Client: My target is a DUF3718 domain-containing protein from Gammaproteobacteria: MKYLLTAALMAASVSAQAAETIDCGEVALKTVYVQADREDGSFHANKMLLLMGAGKNAACSDITFAYLENNDDAYDSTLSMAISAYMAGKKLRVVVEDAPAQADAKRIAWVNFGIRD

My starting design is an 83-residue minibinder: SAAEEELQELIRFLRGSIDDLRMFLEAAVEELKDIQELARQGKGEEAAEALRRLGRRLVRVVREIMKRIIDKIIEIGTFIINN

Backbone model:
């Protein structure tokens, strides 16, 4: 009994690494949504959502949006970068978590501007 | 009453579900414009594949929304019967 629980924990630890994020690529943002803390149970309540346009990798062809909850510690920083990219007409690299989509959206793991040569 | 309050919650839930669908469909229209451009460029096979993928995502999103609505109806109905 004890060795079965130990083996399960070790197997779970080993298997998670490579599948945790999906690189959607450097994308043009068609718009940025900021959804308030709605009390109606909308999937998108209490989140920013990035509508990913041109440049989206095939790995993210199964989703339209990348999102981050309003209470995430990185929310303000991520929103600032998204606004900057959108207003400047610059692409933003979007990396999402490898989890099932909710209402055609996946959770942002990180964003970054393109690496300069 | 409690029943009235729960039914008002269901009405709000349906409105949120409508908004979720609207947001997806608005984004889908933008994707269709991109697919239309592929067709204009003579990339008909690429456009057809992109359209098929969009269709599969539409079915999935509608199923997700319908499941949430059905689950909510059952939840609220159970509450009203038990209270």

How does it sit?

Consultant: The structures and binding effects here all come from computation, so treat them as plausible guesses rather than measurements. Two helices meet the target. On helix 1, R12, F13, D19 and D20 follow the target's loop from R38 to H44, M23 and A27 cover a largely hydrophobic patch including target Y33, L49, L51 and F65, and E30 and D34 pair with target K30. Helix 2 sets R57, R60, V61 and E64 against the target loops around D62 and D104.

Client: Call the best design so far the reference. What's the binding verdict on the binder mutations F13N+F24S?

Consultant: Favorable: much stronger predicted binding, so this variant becomes the reference. The phenylalanines only rested against the target, whereas N13 hydrogen-bonds to the backbone of target G41, and S24 to target D104. Binder G16 also gains a backbone-to-backbone hydrogen bond with target D40. Smaller polar side chains may let helix 1 settle closer.

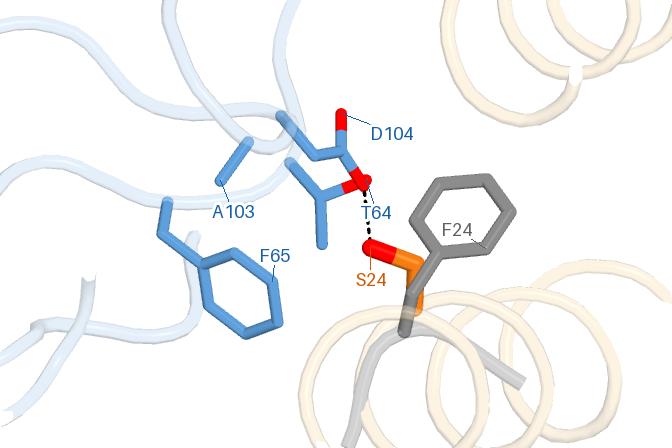
F24S near target F65, A103 and D104, with the old side chain gray, the new one orange and target residues blue. Here and below, any dashes link polar atoms that lie close in one sampled model; a bond that most other predictions lack is treated as absent in the text.

Client: True or false: compared with the reference, N13F+S24Y changes binding very little.

Consultant: False; predicted binding deteriorates sharply. Y24 reaches target H44, F65 and A103, but F13 lacks the hydrogen bond to target G41, and G16 loses its bond to target D40. Extra contacts apparently cannot make up for unsettling this loop.

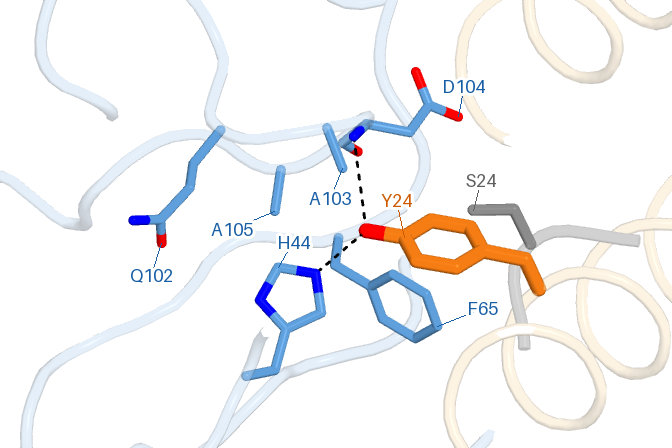
S24Y near target H44, F65, A103 and D104.

Client: Does N13H+G16Q weaken or strengthen binding?

Consultant: It greatly weakens predicted binding, and no reliable pose emerges. In the reference, N13 and G16 bond to the target loop's backbone, and that close approach may leave no room for glutamine at binder position 16.

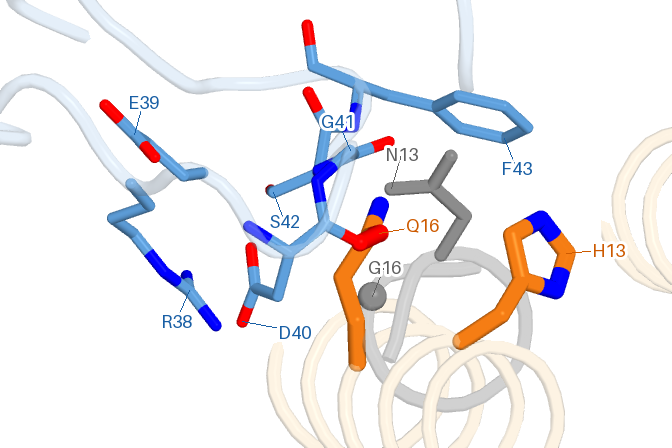
N13H+G16Q beside the target loop from R38 to F43.

Client: What's the verdict on R15N+E30D+K67S?

Consultant: Favorable: stronger predicted binding, and a new reference. E30 was by now only grazing target K30, while D30 forms a salt bridge with it. Binder position 15 still just brushes target D40, and 67 has no lasting contact. The bridge is a plausible cause, though it isn't isolated.

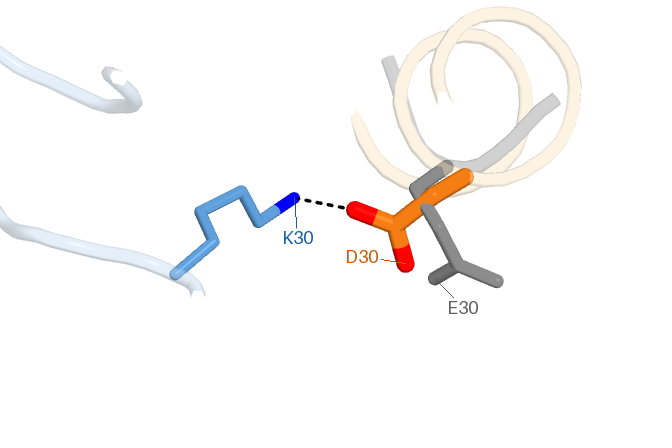
E30D beside target K30.

Client: True or false: S17T+A27L makes little difference.

Consultant: False; computed binding falls steeply. T17 gains a hydrogen bond to the backbone of target G41, and L27 reaches target L51 as well as F65. However, M23 loses target H44 and L49, and S24 sits less snugly on target D104. The added bulk may displace these neighbors.

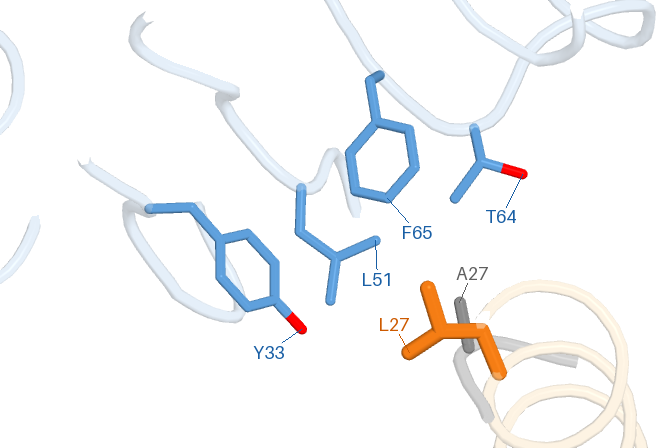
A27L near target Y33, L51, T64 and F65.

Client: Does R12K+S24R+A27M+K72Y weaken or strengthen binding?

Consultant: It weakens it severely in the prediction, leaving the binder's placement uncertain. S24 and A27 lay against target D104 and F65 respectively, so long replacements may not fit, but any of the mutations could contribute.

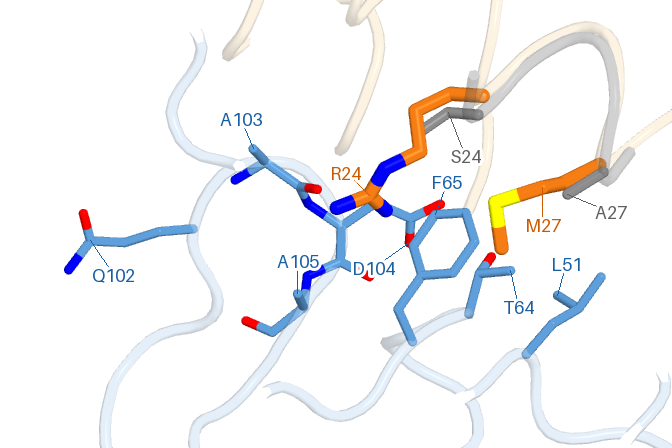
S24R+A27M near target L51, F65 and D104, with the variant laid onto the reference's pose.

Client: What's the verdict on N15Y+E64Q?

Consultant: Indifferent: no real change is predicted, so the reference stays. Y15 leans on target D40, which N15 only brushed. Q64 keeps the bond to target A103's backbone and trades contact with target Q102 for a bond to A101's backbone. A charge seems dispensable here.

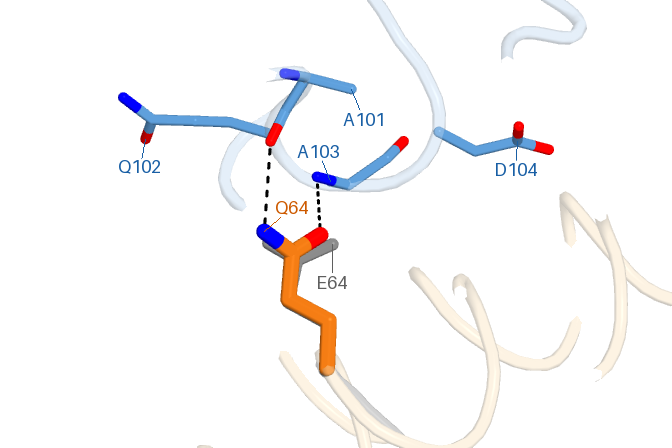
E64Q beside target A101, Q102, A103 and D104.

Client: True or false: D20S+A27G+R68F leaves binding much the same.

Consultant: False; expected binding is far weaker. S20 still hydrogen-bonds to target S42 and F43 but loses target H44, and G27 gives up packing against target F65. F68 settles on target F43 without rescuing the variant.

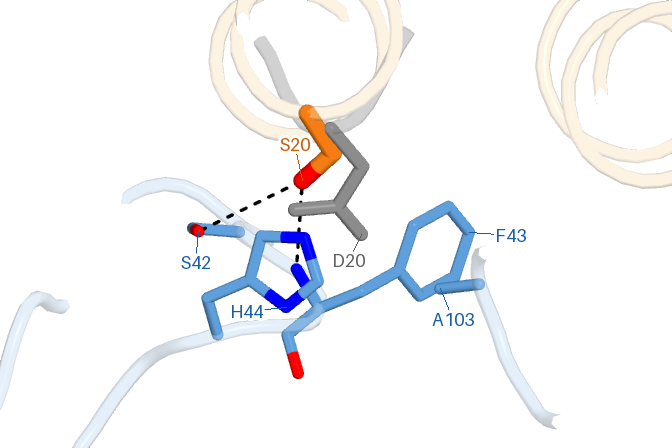
D20S near target S42, F43 and H44.

Client: Does R12K+R40E+R60E+D71S weaken or strengthen binding?

Consultant: It strengthens predicted binding, and all four mutations carry forward. K12 lies against both E39 and D40 of the target, an acidic pair suited to lysine, where R12 met only D40. Binder E40, E60 and S71 make no stable target contact, so contacts cannot explain any part they play.

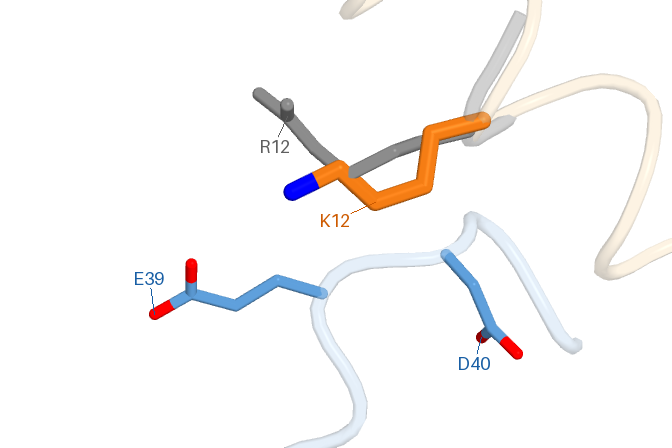
R12K beside target E39 and D40.

Client: True or false: against this new reference, K12H+N13K+S24M changes little.

Consultant: False; modelled binding deteriorates badly. H12 loses target E39, and M24 touches target D104 without serine's hydrogen bond. K13 presses on target D40, whereas N13 only skims the loop in this reference. The lost hydroxyl and the added bulk are both suspects.

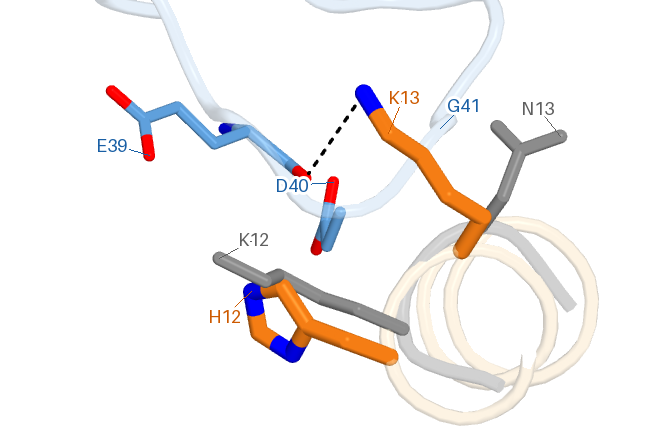
K12H+N13K near target E39, D40 and G41.

Client: Does N13L+R57E+R68A weaken or strengthen binding?

Consultant: It weakens predicted binding drastically, with no trustworthy pose. In the reference, R57 spans target S61 to T64, and R68 hydrogen-bonds to target Q102. Glutamate beside target D62 could be repelled, though the other mutations may matter too.

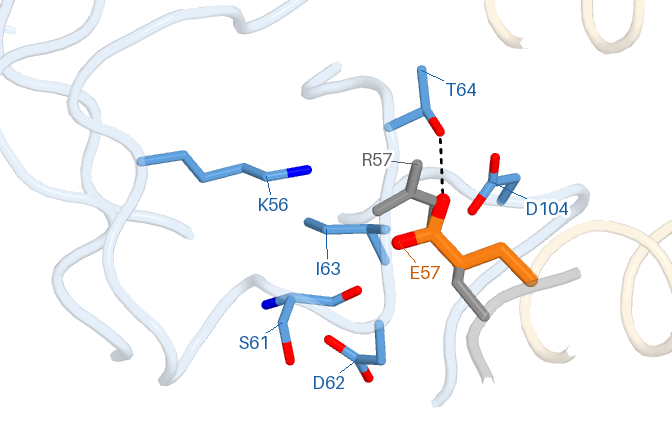
R57E near target K56, S61, D62, T64 and D104.

Client: What's the verdict on K12R+M23W+D30Q?

Consultant: Unfavorable: much weaker computed binding. W23 gains target Q35 and L49 but leaves H44, and neutral Q30 loses the salt bridge to target K30. R12 bonds to target E39's backbone. A rigid ring may suit the hydrophobic patch less than flexible methionine, and the lost charge may add to the cost.

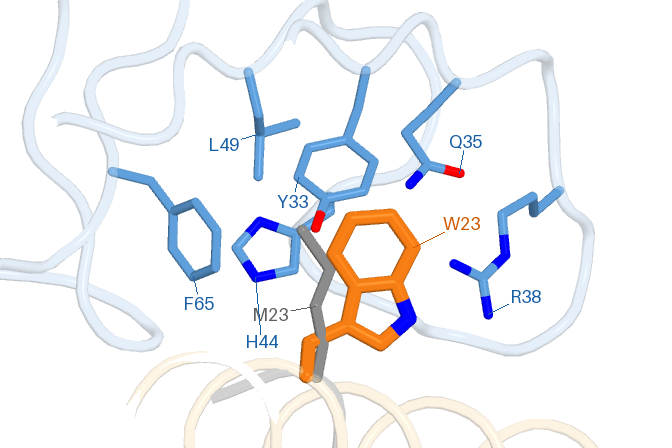
M23W among target Y33, Q35, H44, L49 and F65.

Client: True or false: D19S+E64D+R68M hardly affects binding.

Consultant: False; predicted binding declines. S19 has a hydrogen bond to target R38 in place of a salt bridge. On helix 2, the shorter D64 and nonpolar M68 lose the bonds to target A103 and Q102 respectively. These losses seem to outweigh extra packing by M23 and A27.

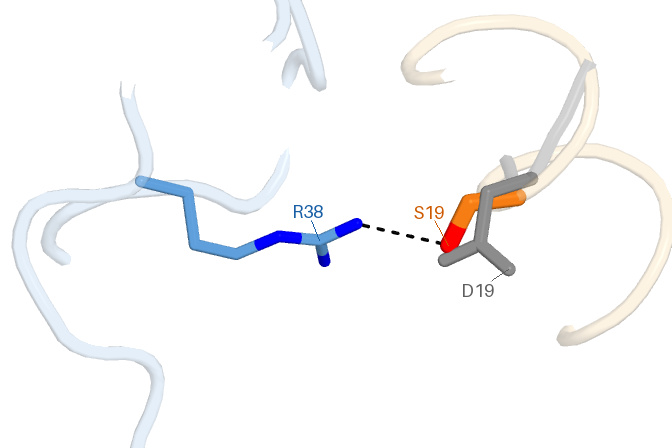
D19S beside target R38.

Client: Does A27D+D30E+R53L+R57K weaken or strengthen binding?

Consultant: It weakens modelled binding. D27 meets target T64, bringing a charge beside the hydrophobic patch, and E30 lets go of the bridge to target K30. L53 loses target A58, while K57 loses the bond to target S61's backbone. No single cause stands out.

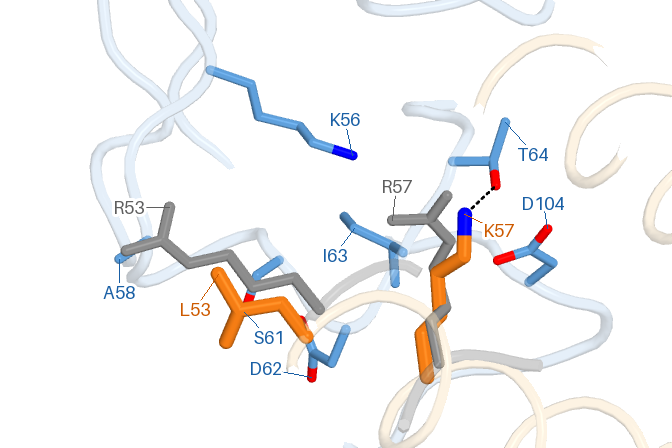
R53L+R57K near target A58, S61, D62 and T64.

Client: What's the verdict on D20I+R57Y+R68S?

Consultant: Unfavorable: far weaker predicted binding, and the binder cannot be placed with confidence. Isoleucine's side chain cannot reproduce D20's hydrogen bonds to target S42 and F43, and two arginines that bonded to target loops disappear at the same time.

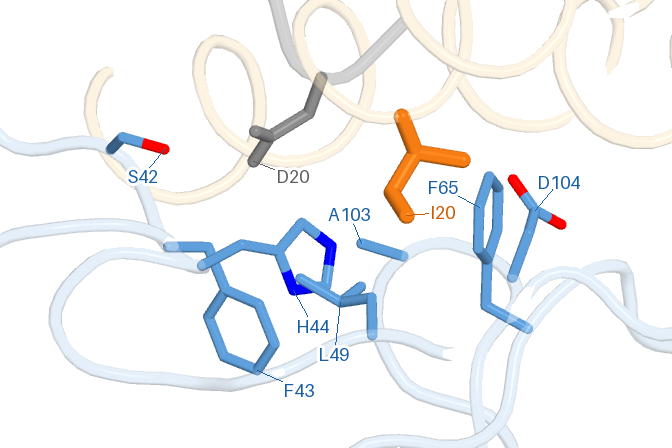
D20I near target S42, F43 and H44.

Client: True or false: D20S+M23N changes binding very little.

Consultant: False; expected binding drops heavily. S20 keeps the bond to target F43's backbone but loses target S42 and H44. N23 scarcely reaches target Y33 and F65, which methionine covered. A short polar side chain is probably a poor partner for those rings.

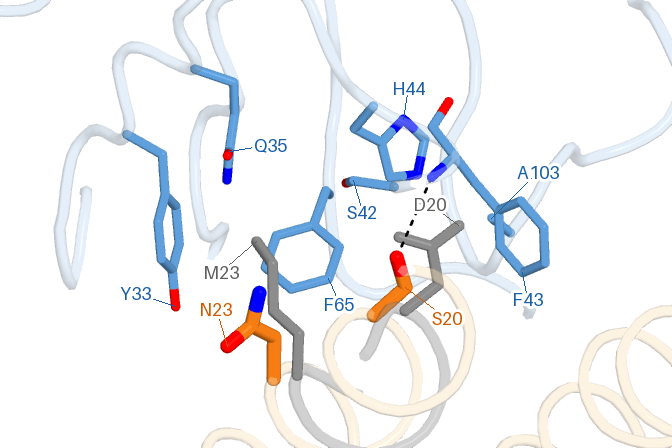
D20S+M23N near target Y33, S42, F43, H44 and F65.

Client: Does S17A+A27V+R57K weaken or strengthen binding?

Consultant: It weakens computed binding. A17, like serine, just grazes the target. V27 packs more fully against target L51, T64 and F65, but K57 again lacks the bond to target S61. Either crowding by valine or the loss of arginine's broader hydrogen-bonding head could be responsible.

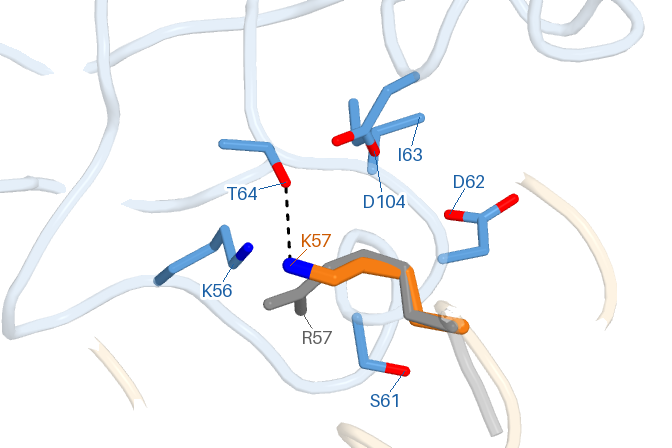
R57K near target S61, D62, I63 and T64.

Client: What's the verdict on A27R+V61I?

Consultant: Unfavorable: weaker predicted binding. R27 stretches over the hydrophobic patch and bonds to target Y33, but M23 loses target H44 and D30 loses its bridge to target K30. I61 touches target D104 as valine did. Again, a larger residue at binder position 27 may cost its neighbors their contacts.

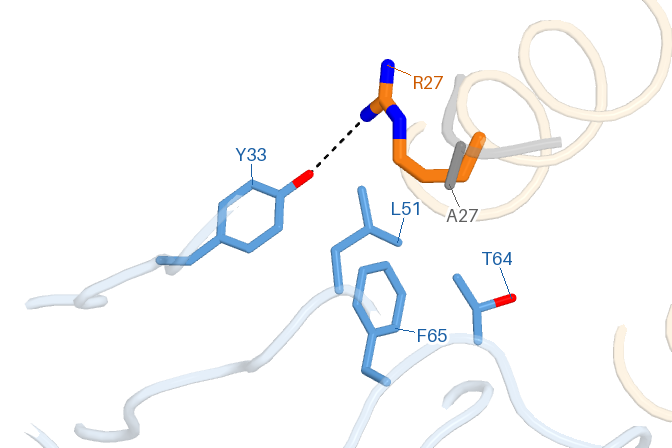
A27R near target Y33, L51, T64 and F65.

Client: True or false: N13F+D30E makes little difference.

Consultant: False; predicted binding deteriorates greatly. E30 keeps the salt bridge to target K30 here. With F13 against target G41, however, G16 loses its bond to target D40, K12 loses target E39, and D20 loses target H44. That backbone bond also vanishes with N13F+S24Y, suggesting that the ring props helix 1 away from the loop.

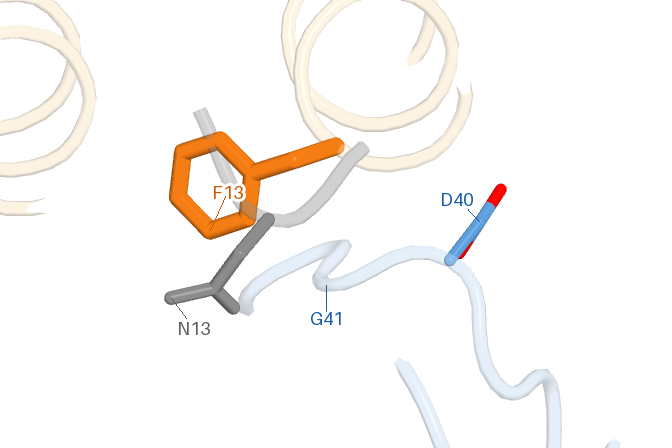
N13F beside target D40 and G41.

Client: Which design comes out best overall?

Consultant: The one combining F13N+F24S, R15N+E30D+K67S and R12K+R40E+R60E+D71S. It has a confidently modelled interface and is predicted to bind far better than the start: SAAEEELQELIKNLNGSIDDLRMSLEAAVDELKDIQELAEQGKGEEAAEALRRLGRRLVEVVREIMSRIISKIIEIGTFIINN

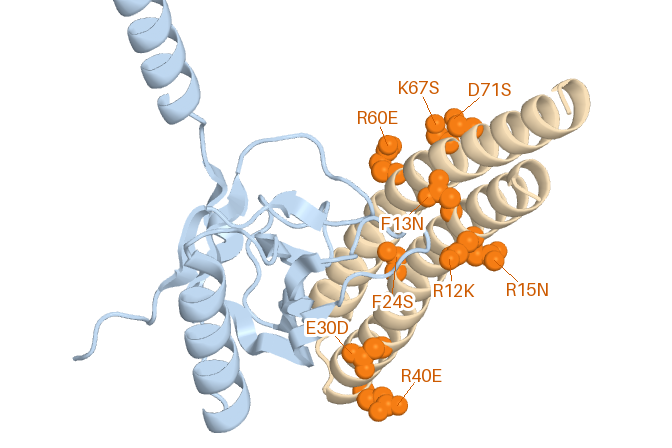
The final complex, with the target pale blue, the binder pale orange and side chains that differ from the start as orange spheres.

Client: So what does this target want from a binder?

Consultant: The predictions favor helix 1 lying close to the target's R38 to H44 loop, with lysine at 12, a modest polar residue such as asparagine at 13, glycine at 16, and aspartates at 19 and 20. Further along, they favor flexible, hydrophobic M23 on target Y33 and F65, a small hydrogen-bond donor at 24 for target D104, alanine at 27, and acidic D30 and D34 around target K30.

On helix 2, they favor R53 and R57 along the target's A58 to T64 loop, with V61 and I65 packing against target D104 and A103, and E64 and R68 hydrogen-bonding to target A103 and Q102.

They disfavor bulk at binder positions 13, 16, 24 and 27, and replacing D20, M23 or R57. Because the mutations come in groups, each preference is an inference. Throughout, a new contact tends to bring no predicted benefit when existing ones are lost with it.